# Changing a nanobody against a bacterial SCP-2 protein

The target is a bacterial SCP-2 sterol transfer family protein.

Target sequence: MSLKLFSEPWIKKLQQLWNEDPKMLKNLQKIDFYSYIGYGLKGEEHPRAFIYVDNGKVVEASEWDGEALNWDLRADRGSWENWLKEGFGLAHLGKAVTTGELVFVSGDYRQMVRNVRLSLPFLRHFELMAKIKTDYNV

Starting nanobody, numbered sequentially: EVQLVESGGGLVQAGGSLRLSCAASGSNYRLIGPRWYRQAPGKQRELVASITSRGITDYVDSVKGRFTISRDNAENTLYLQMNSLKPEDTAVYYCWDIAPNNPLERYWGQGTQVTVSS

Here is the predicted structure of the unmutated complex.
């Protein structure tokens, strides 16, 4: 059964897939990665879901309920669907952030795109999202 | 610019209590995933306690049952209640948080000295 994009069960599934990926964990632990990352749609006042990453591991994942975030990522529903179904590589990321198809409501995308130790795990977490059987009608 | 400012340290006899506070100063910064660290003379800085946005806490084994981390979102302040203090708890205690716009950037407080006499 598919999970609604950015719903509680959806974001919990991302947490599971992330924490089961040894390459993701190892690469993020090398840079001591800590972040609260929100996800949602353009035009909405608030993100729909968040994860908290503590030294590379997702230790919280839930629907957003007022948490402070250092990255808050928004795109149109169709963009999320296209990226997760068709693939999202480094060229797609560069175009998406510069054209505003992917919006950082908080966070500075330039810090991430200029550092392969951040941009490669960023792309990989989109690959993890793509493994979730997703209902994009949200 | 964000600054984390610790207070509440001091000299206390073994068995006593102290309450440390860490206030975020600077415009519109809210604590994200704050932590307490400590560094005893001649030792590496170690994690003491952490608290998530949903209130999930974790502690180093040596302080479990004696220390309580908490946060007050309205006051944008992190606390460490330290009970049953031991001479081994003597250290400089530091507040720590992740940066709002760069996940590789960290904020550290200047530290507050805790000294536990026998």
């Amino acid at each position: 059964m598919s999970l609604k994009l950015f719903s509680e069960p959806w974001i919990k599934k991302l947490q599971q897939l992330w924490n089961e990926d040894p390459k993701m964990l190892k690469n993020l632990q090398k840079i001591d990665f800590y972040s609260y990352i929100g996800y949602g749609l353009k035009g909405e006042e608030h993100p729909r879901a968040f994860i908290y990453v503590d030294n590379g591991k997702v230790v919280e994942a839930s629907e957003w309920d007022g948490e402070a975030l250092n990255w808050d990522l928004r795109a149109d529903r169709g963009s999320w669907e296209n990226w997760l179904k068709e693939g999202f590589g480094l060229a797609h990321l560069g175009k998406a952030v510069t054209t505003g198809e992917l919006v950082f409501v908080s966070g500075d995308y330039r810090q991430m795109v200029r550092n392969v130790r951040l941009s490669l795990p960023f792309l990989r977490h989109f690959e993890l999202m793509a493994k979730i059987k997703t209902d994009y009608n949200v | 610019e964000v600054q984390l400012v610790e207070s509440g340290g001091g000299l206390v006899q073994a068995g006593g209590s102290l309450r440390l506070s860490c206030a975020a100063s600077g415009s519109n910064y809210r604590l994200i995933g704050p932590r307490w660290y400590r560094q005893a003379p001649g030792k590496q800085r170690e994690l003491v306690a952490s608290i998530t946005s949903r209130g999930i806490t974790d502690y180093v084994d040596s302080v479990k049952g004696r220390f309580t981390i908490s946060r007050d979102n309205a006051e944008n302040t992190l606390y460490l209640q330290m009970n049953s203090l031991k001479p081994e708890d003597t250290a400089v205690y530091y507040c720590w948080d992740i940066a709002p716009n760069n996940p590789l950037e960290r904020y550290w407080g200047q530290g507050t000295q805790v000294t536990v006499s026998s």

Every structure and binding change here comes from a computer model's assessment of each variant, not from measurement.

## R30S, R35L, R54G and R106I

The binder's Arg30 grazes target Ala68, while its Arg35, Arg54 and Arg106 form salt bridges with target Asp54, Glu67 and Asp32, respectively. Does replacing all four strengthen the predicted hold?

No, it weakens greatly, and the model cannot place the binder reliably. Losing three charge pairs probably matters. The starting design remains the template, the best so far.

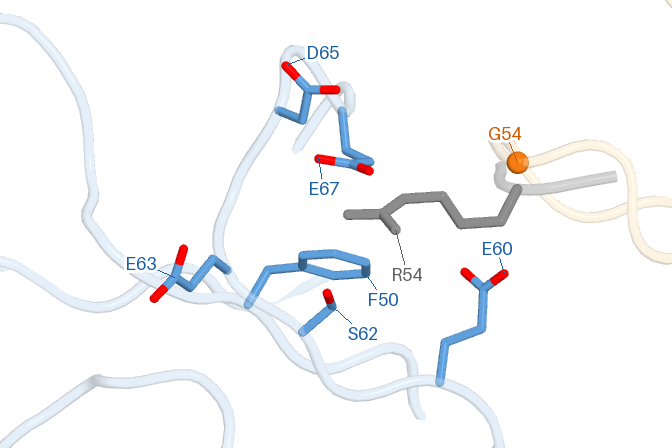
R54G near target Glu60, Ser62 and Glu67, with the variant laid onto the earlier pose (old side chain gray, new orange, target blue). Here and below, any dashes link polar atoms that lie close in one sampled model; a bond that most other predictions lack is treated as absent in the text.

## R35N, R54K, N102P and L104I

Besides those two bridging arginines, this trial changes the binder's Asn102, hydrogen-bonded to target Gln111, and Leu104, resting against target Ile31 and Leu118. Do the changes favour predicted binding?

They strongly disfavour it, and no dependable pose emerges. Lysine keeps arginine's charge but offers fewer hydrogen bonds, though any of the four changes could be responsible.

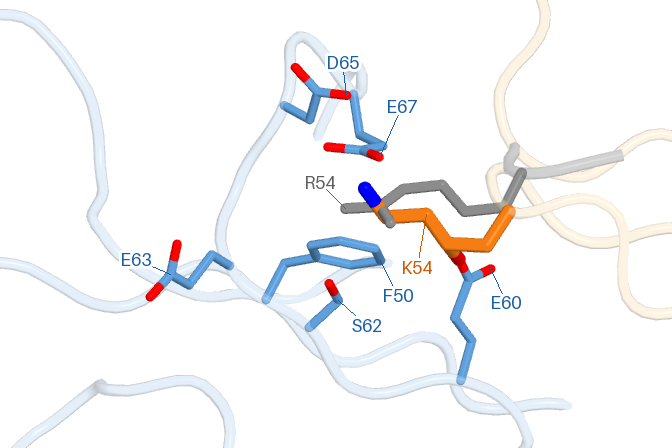
R54K beside target Glu60, Ser62 and Glu67.

## I32R and P100V

The binder's Ile32, in CDR1, lies against target Tyr36, and Pro100, in CDR3, brushes target Asn70 and Trp71. Does this variant match, exceed or fall short of the template's predicted binding?

It far exceeds it and becomes the template. Arg32 keeps the Tyr36 contact, adds target Ala68 and hydrogen-bonds to the backbone of target Leu69. The binder's Arg30 now engages target Gly66 and Ala68. Since Val100 only skims Asn70, arginine's long reach and polar tip seem the likelier explanation.

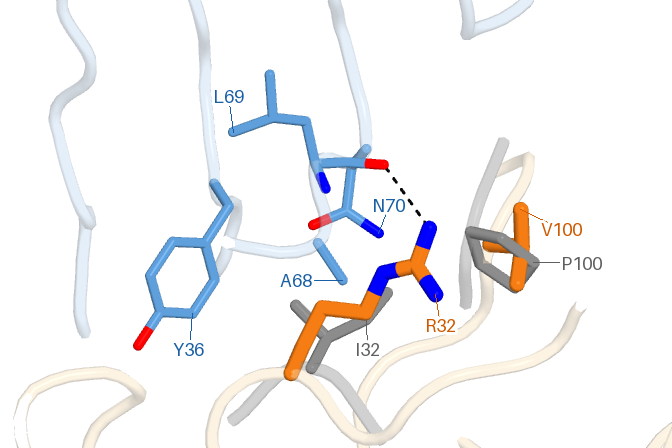
I32R and P100V with target Tyr36, Ala68, Leu69 and Asn70.

## R32Y and L104Y

Tyrosines replace the binder's Arg32, which reaches target Leu69, and Leu104, which meets target Ile31 and Leu118. Is the predicted effect helpful, harmful or neutral?

Very harmful, leaving the binder's placement uncertain. A rigid ring may be unable to follow arginine's path, or may crowd leucine's hydrophobic spot.

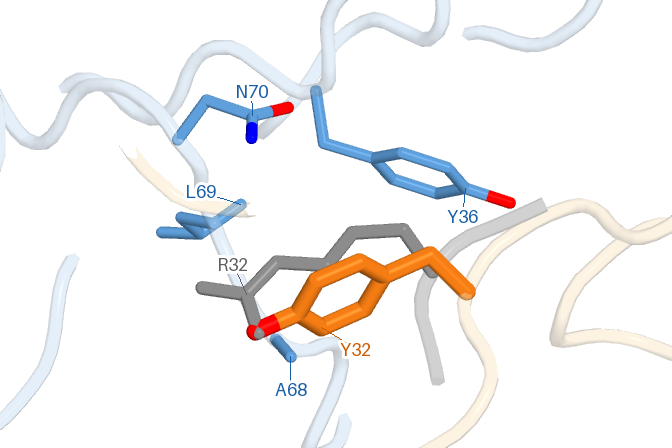
R32Y near target Tyr36, Ala68 and Leu69.

## T52H and A99H

The binder's Thr52, in CDR2, touches target Tyr52 and hydrogen-bonds to target Glu60. Its Ala99 bonds through the backbone to target Asn70. Would discarding this variant mean missing a better predicted binder?

No, predicted binding falls steeply. His99 keeps the backbone bond, but His52 loses Glu60, and the binder's Arg30 lets go of the target. Histidine may be too bulky where a small hydroxyl fitted.

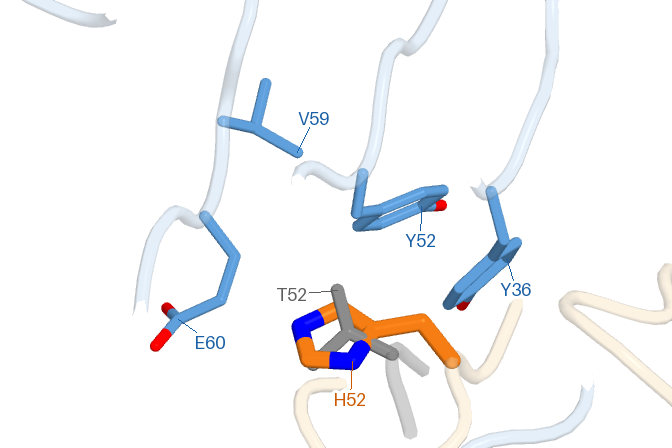
T52H beside target Tyr52 and Glu60.

## R32W, S53H, R54N and L104Y

The binder's Arg32 and Ser53 both lean on target Tyr36, Arg54 bonds to target Glu60, Ser62, Glu63 and Glu67, and Leu104 touches target Ile31. What happens to predicted binding strength?

It drops sharply, with no trustworthy pose. Three added rings and a shortened residue 54 disturb too much to single out a cause.

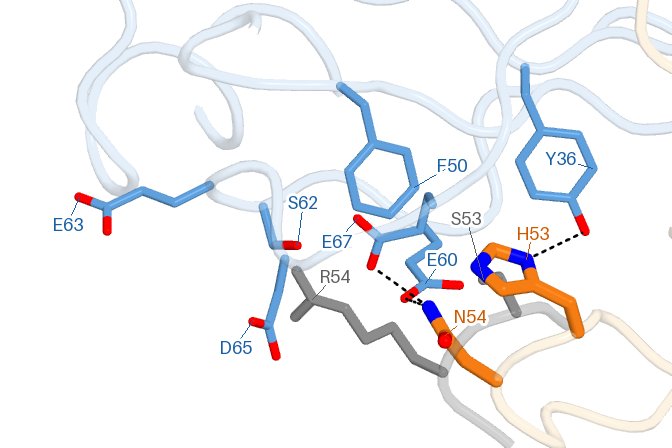
R54N and S53H among target Tyr36, Glu60 and Glu67.

## G33A and V100P

The binder's Gly33 hardly reaches target Tyr36 and Tyr52, and Val100 skims target Asn70. Do these changes strengthen the modelled hold?

Yes, plainly, and this becomes the template. Ala33 nestles against both tyrosines, its methyl group apparently filling a small gap. The restored Pro100 makes a backbone hydrogen bond to Asn70, so either change may contribute.

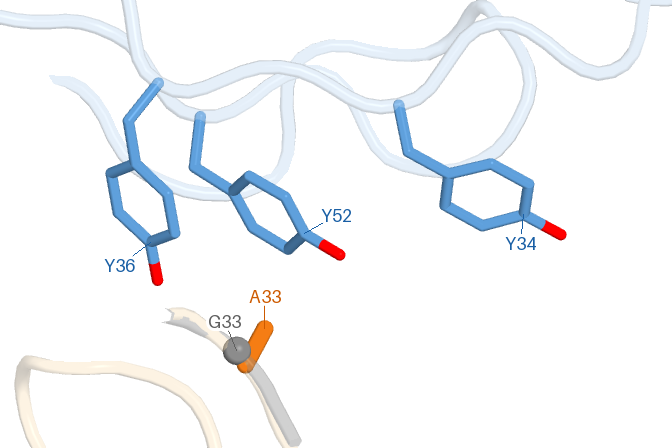
G33A with target Tyr34, Tyr36 and Tyr52.

## L31P, R54V, G55P and N102S

The binder's Leu31, Gly55 and Asn102 only graze target Ala68, Glu60 and Gln111, respectively, while Arg54 holds its network around target Glu67. Is this set favourable for predicted binding?

It is highly unfavourable. Ser102 hydrogen-bonds to Gln111, but Val54 merely touches Glu60, and Pro55 makes no lasting contact. Valine cannot replace arginine's polar bonds, and the prolines may also strain their loops.

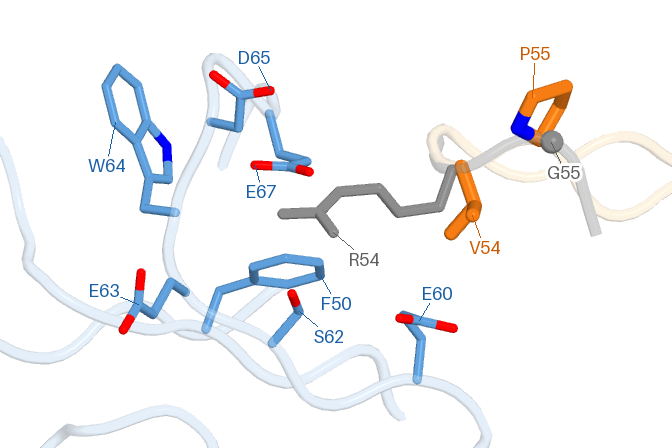
R54V and G55P near target Glu60, Ser62 and Glu67.

## N101R and N102D

Both binder asparagines sit at the fringe of target Gln111. Does the variant retain, exceed or fall short of the template's predicted binding?

It roughly retains it, so the template stays. Asp102 settles against Gln111, while Arg101 only brushes the target. Neither new charge finds a salt bridge, which may explain the small effect.

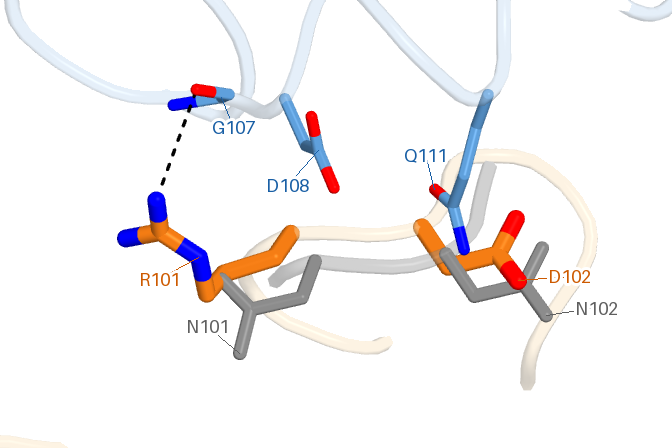
N101R and N102D near target Gly107, Asp108 and Gln111.

## R32L, A99S, N102D and R106L

The binder's Arg32 and Arg106 hydrogen-bond to the backbones of target Leu69 and Asp32. Its Ala99 bonds to target Asn70, and Asn102 grazes target Gln111. Do the changes help or hurt in the model?

They hurt badly. Ser99 keeps its bond and Asp102 touches Gln111, but both arginine bonds vanish, along with the binder's Arg30 contacts. Leucine's side chain cannot donate hydrogen bonds, a likely cause.

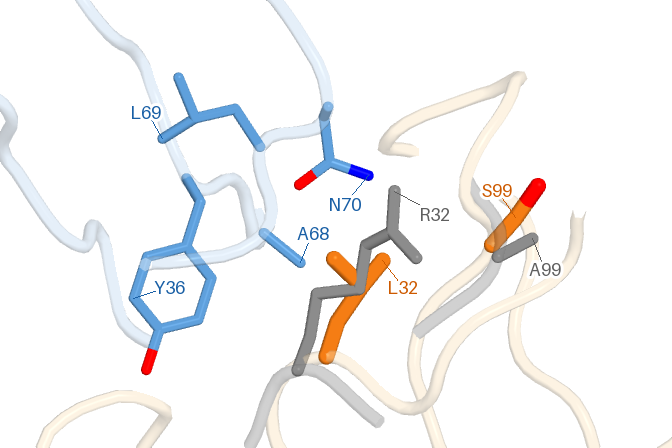
R32L and A99S with target Tyr36, Leu69 and Asn70.

## N102D and P103V

The binder's Asn102 grazes target Gln111, and Pro103 sits against target Phe33, Trp71 and Leu118. Would passing over this pair forfeit a predicted gain?

No, it fares about the same and is not kept. Val103 preserves the hydrophobic contacts, and the backbones of binder residues 101 and 103 now bond to Gln111. Why this brings no gain is unclear.

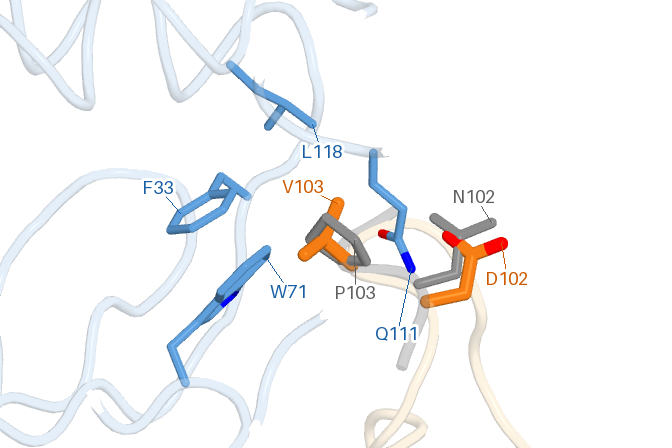
P103V and N102D with target Phe33, Trp71, Gln111 and Leu118.

## N101R, N102D, P103V and R106K

Three familiar CDR3 changes, near target Gln111 and Trp71, join one at the binder's Arg106, which touches target Tyr34 and bonds to the backbone of target Asp32. How does predicted binding strength respond?

It clearly increases, and all four enter the template. Arg101 lies against target Asp108, Asp102 and the Val103 backbone hydrogen-bond to Gln111, and Lys106 keeps arginine's contacts. The earlier pairs were neutral, so the gain may come from lysine or from the combination.

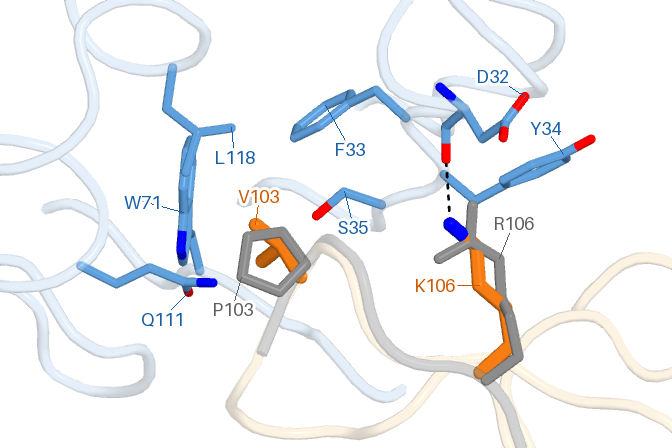
P103V and R106K with target Asp32, Tyr34, Trp71 and Gln111.

## R32T, R35K, R54N and I56F

The binder's Arg32, Arg35 and Arg54 bond to target Leu69, Asp54 and Glu67, respectively, and Ile56 touches target Glu60. Does this set tighten the predicted grip?

No, it loosens greatly. Lys35 and Phe56 preserve their predecessors' contacts. Thr32, however, touches only target Tyr36, and Asn54 hydrogen-bonds to both glutamates but forms no salt bridge. Lost reach and charge at 32 and 54 are plausible causes.

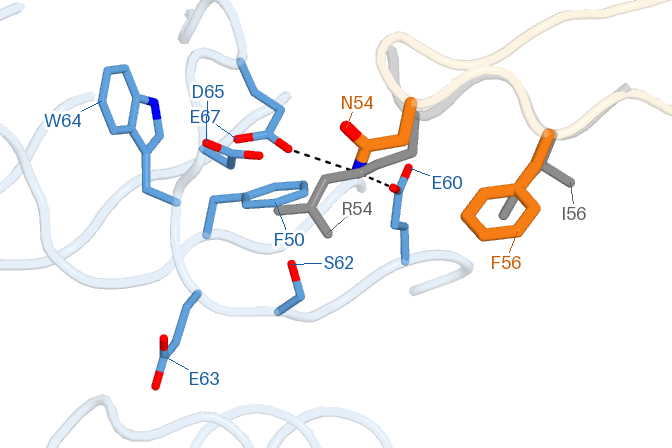
R54N and I56F near target Glu60 and Glu67.

## S53E and L104Y

The binder's Ser53 fits against target Tyr36 and Glu67, and Leu104 against target Ile31 and Leu118. Does the model favour or disfavour these changes?

It strongly disfavours them and finds no reliable pose. Glutamate could repel Glu67, and every variant carrying Tyr104 has lost its pose, though always alongside other changes.

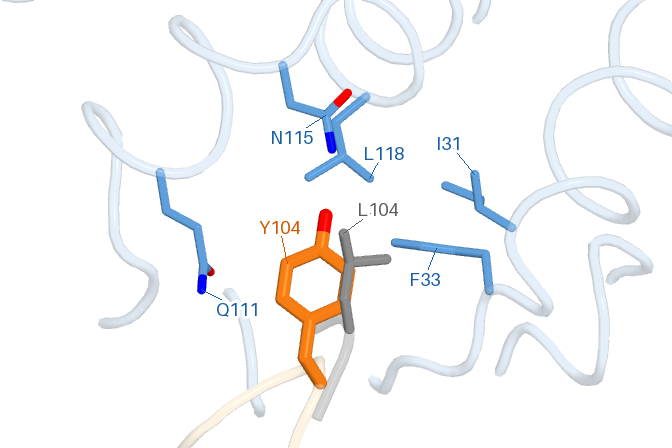
L104Y with target Ile31, Phe33 and Leu118.

## S53K and A99T

The binder's Ser53 and Ala99 make backbone hydrogen bonds to target Tyr36 and Asn70, respectively. Is the template's predicted binding matched, beaten or missed?

It is missed by a wide margin. Thr99 keeps its bond, but Lys53 leaves Tyr36 for the backbone of target Gly66, and the binder's Arg32 also comes off Tyr36. With histidine, glutamate and lysine all appearing in poorer variants, position 53 probably needs to be small.

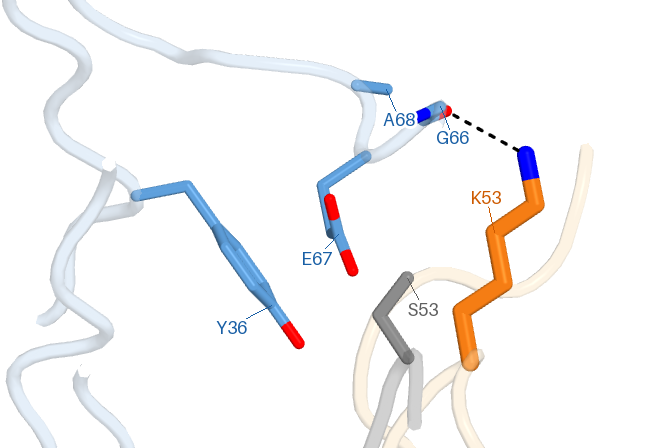
S53K near target Tyr36, Gly66 and Glu67.

## R32N and D102S

The binder's Arg32 spans target Tyr36, Ala68 and Leu69, and Asp102 hydrogen-bonds to target Gln111. Is this pair predicted to help, hurt or do neither?

It hurts considerably. Ser102 keeps the Gln111 bond and adds one to target Asn70, whereas Asn32 retains only Tyr36 and the binder's Arg30 disengages. Asparagine is polar but seems too short.

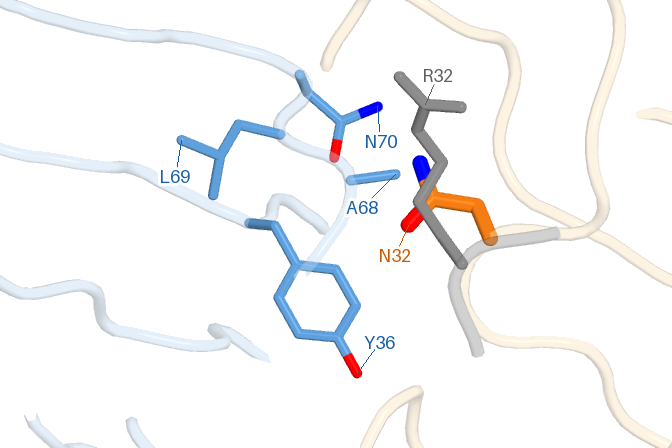
R32N beside target Tyr36, Ala68 and Leu69.

## R35K and D102E

The binder's Arg35 rests on target Tyr34 and pairs with target Asp54, while Asp102 bonds to target Gln111. Would setting this variant aside lose a better predicted binder?

No, it is about level, and the template stays. Lys35 gives up Tyr34 but keeps the salt bridge, suggesting that charge is what counts here. Glu102 only brushes Gln111, though neighbouring binder residues gain contacts with it.

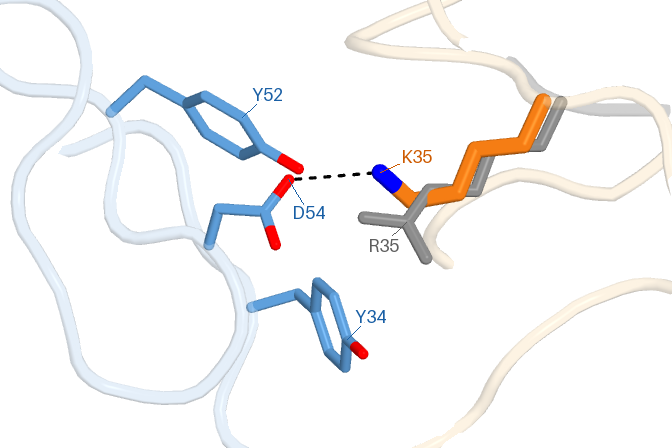
R35K with target Tyr34 and Asp54.

## R54L and V103L

The binder's Arg54 lies on target Phe50 amid its polar partners, and Val103 fits against target Phe33, Trp71 and Leu118. What is the impact on predicted binding?

It decreases greatly, and the pose becomes uncertain. Leu54 cannot supply the polar network, and Leu103 may overfill its site.

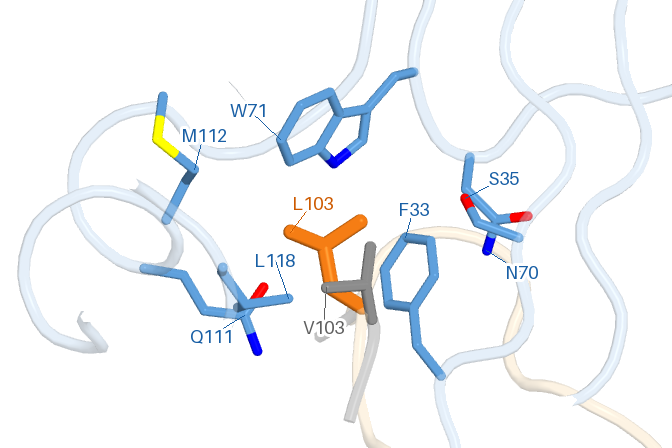
V103L among target Phe33, Trp71 and Leu118.

## What the predictions favour for this target

The best design carries I32R, G33A, N101R, N102D, P103V and R106K. It has a confidently modelled interface and far better predicted binding than the start.

Final sequence: EVQLVESGGGLVQAGGSLRLSCAASGSNYRLRAPRWYRQAPGKQRELVASITSRGITDYVDSVKGRFTISRDNAENTLYLQMNSLKPEDTAVYYCWDIAPRDVLEKYWGQGTQVTVSS

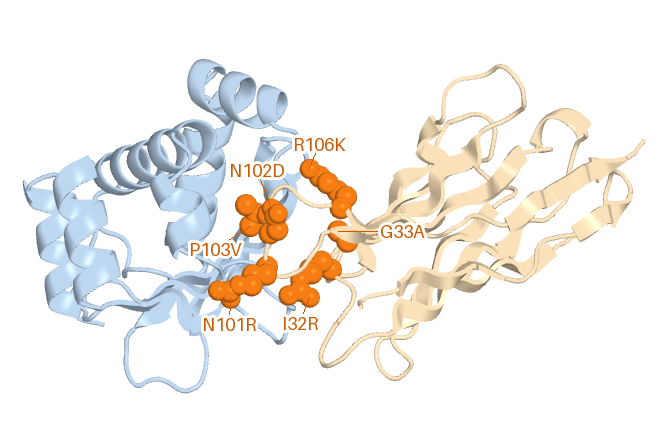
The final complex, target pale blue and binder pale orange, with side chains that differ from the start as orange spheres.

The predictions favour long, positive side chains at several binder positions. Arg54 serves the acidic patch around target Glu60 and Glu67, and Arg32 reaches the backbone of target Leu69, with Arg30 engaging the same loop. Every variant replacing Arg54 or Arg32 fares far worse, although none changes it alone. Arginine or lysine suits position 35, opposite target Asp54, and position 106, beside target Asp32.

Small binder residues are favoured against target Tyr36 and Tyr52: Ala33, Thr52 and Ser53. In the binder's CDR3, Trp96 and Ile98 cover target Tyr34, valine or proline at 103 meets target Phe33 and Trp71, and Leu104 meets target Ile31 and Leu118. Positions 101 and 102 tolerate several polar residues.

The predictions argue against bulky side chains at binder positions 52, 53 and 104, and against trading the anchoring positive residues for short or hydrophobic ones.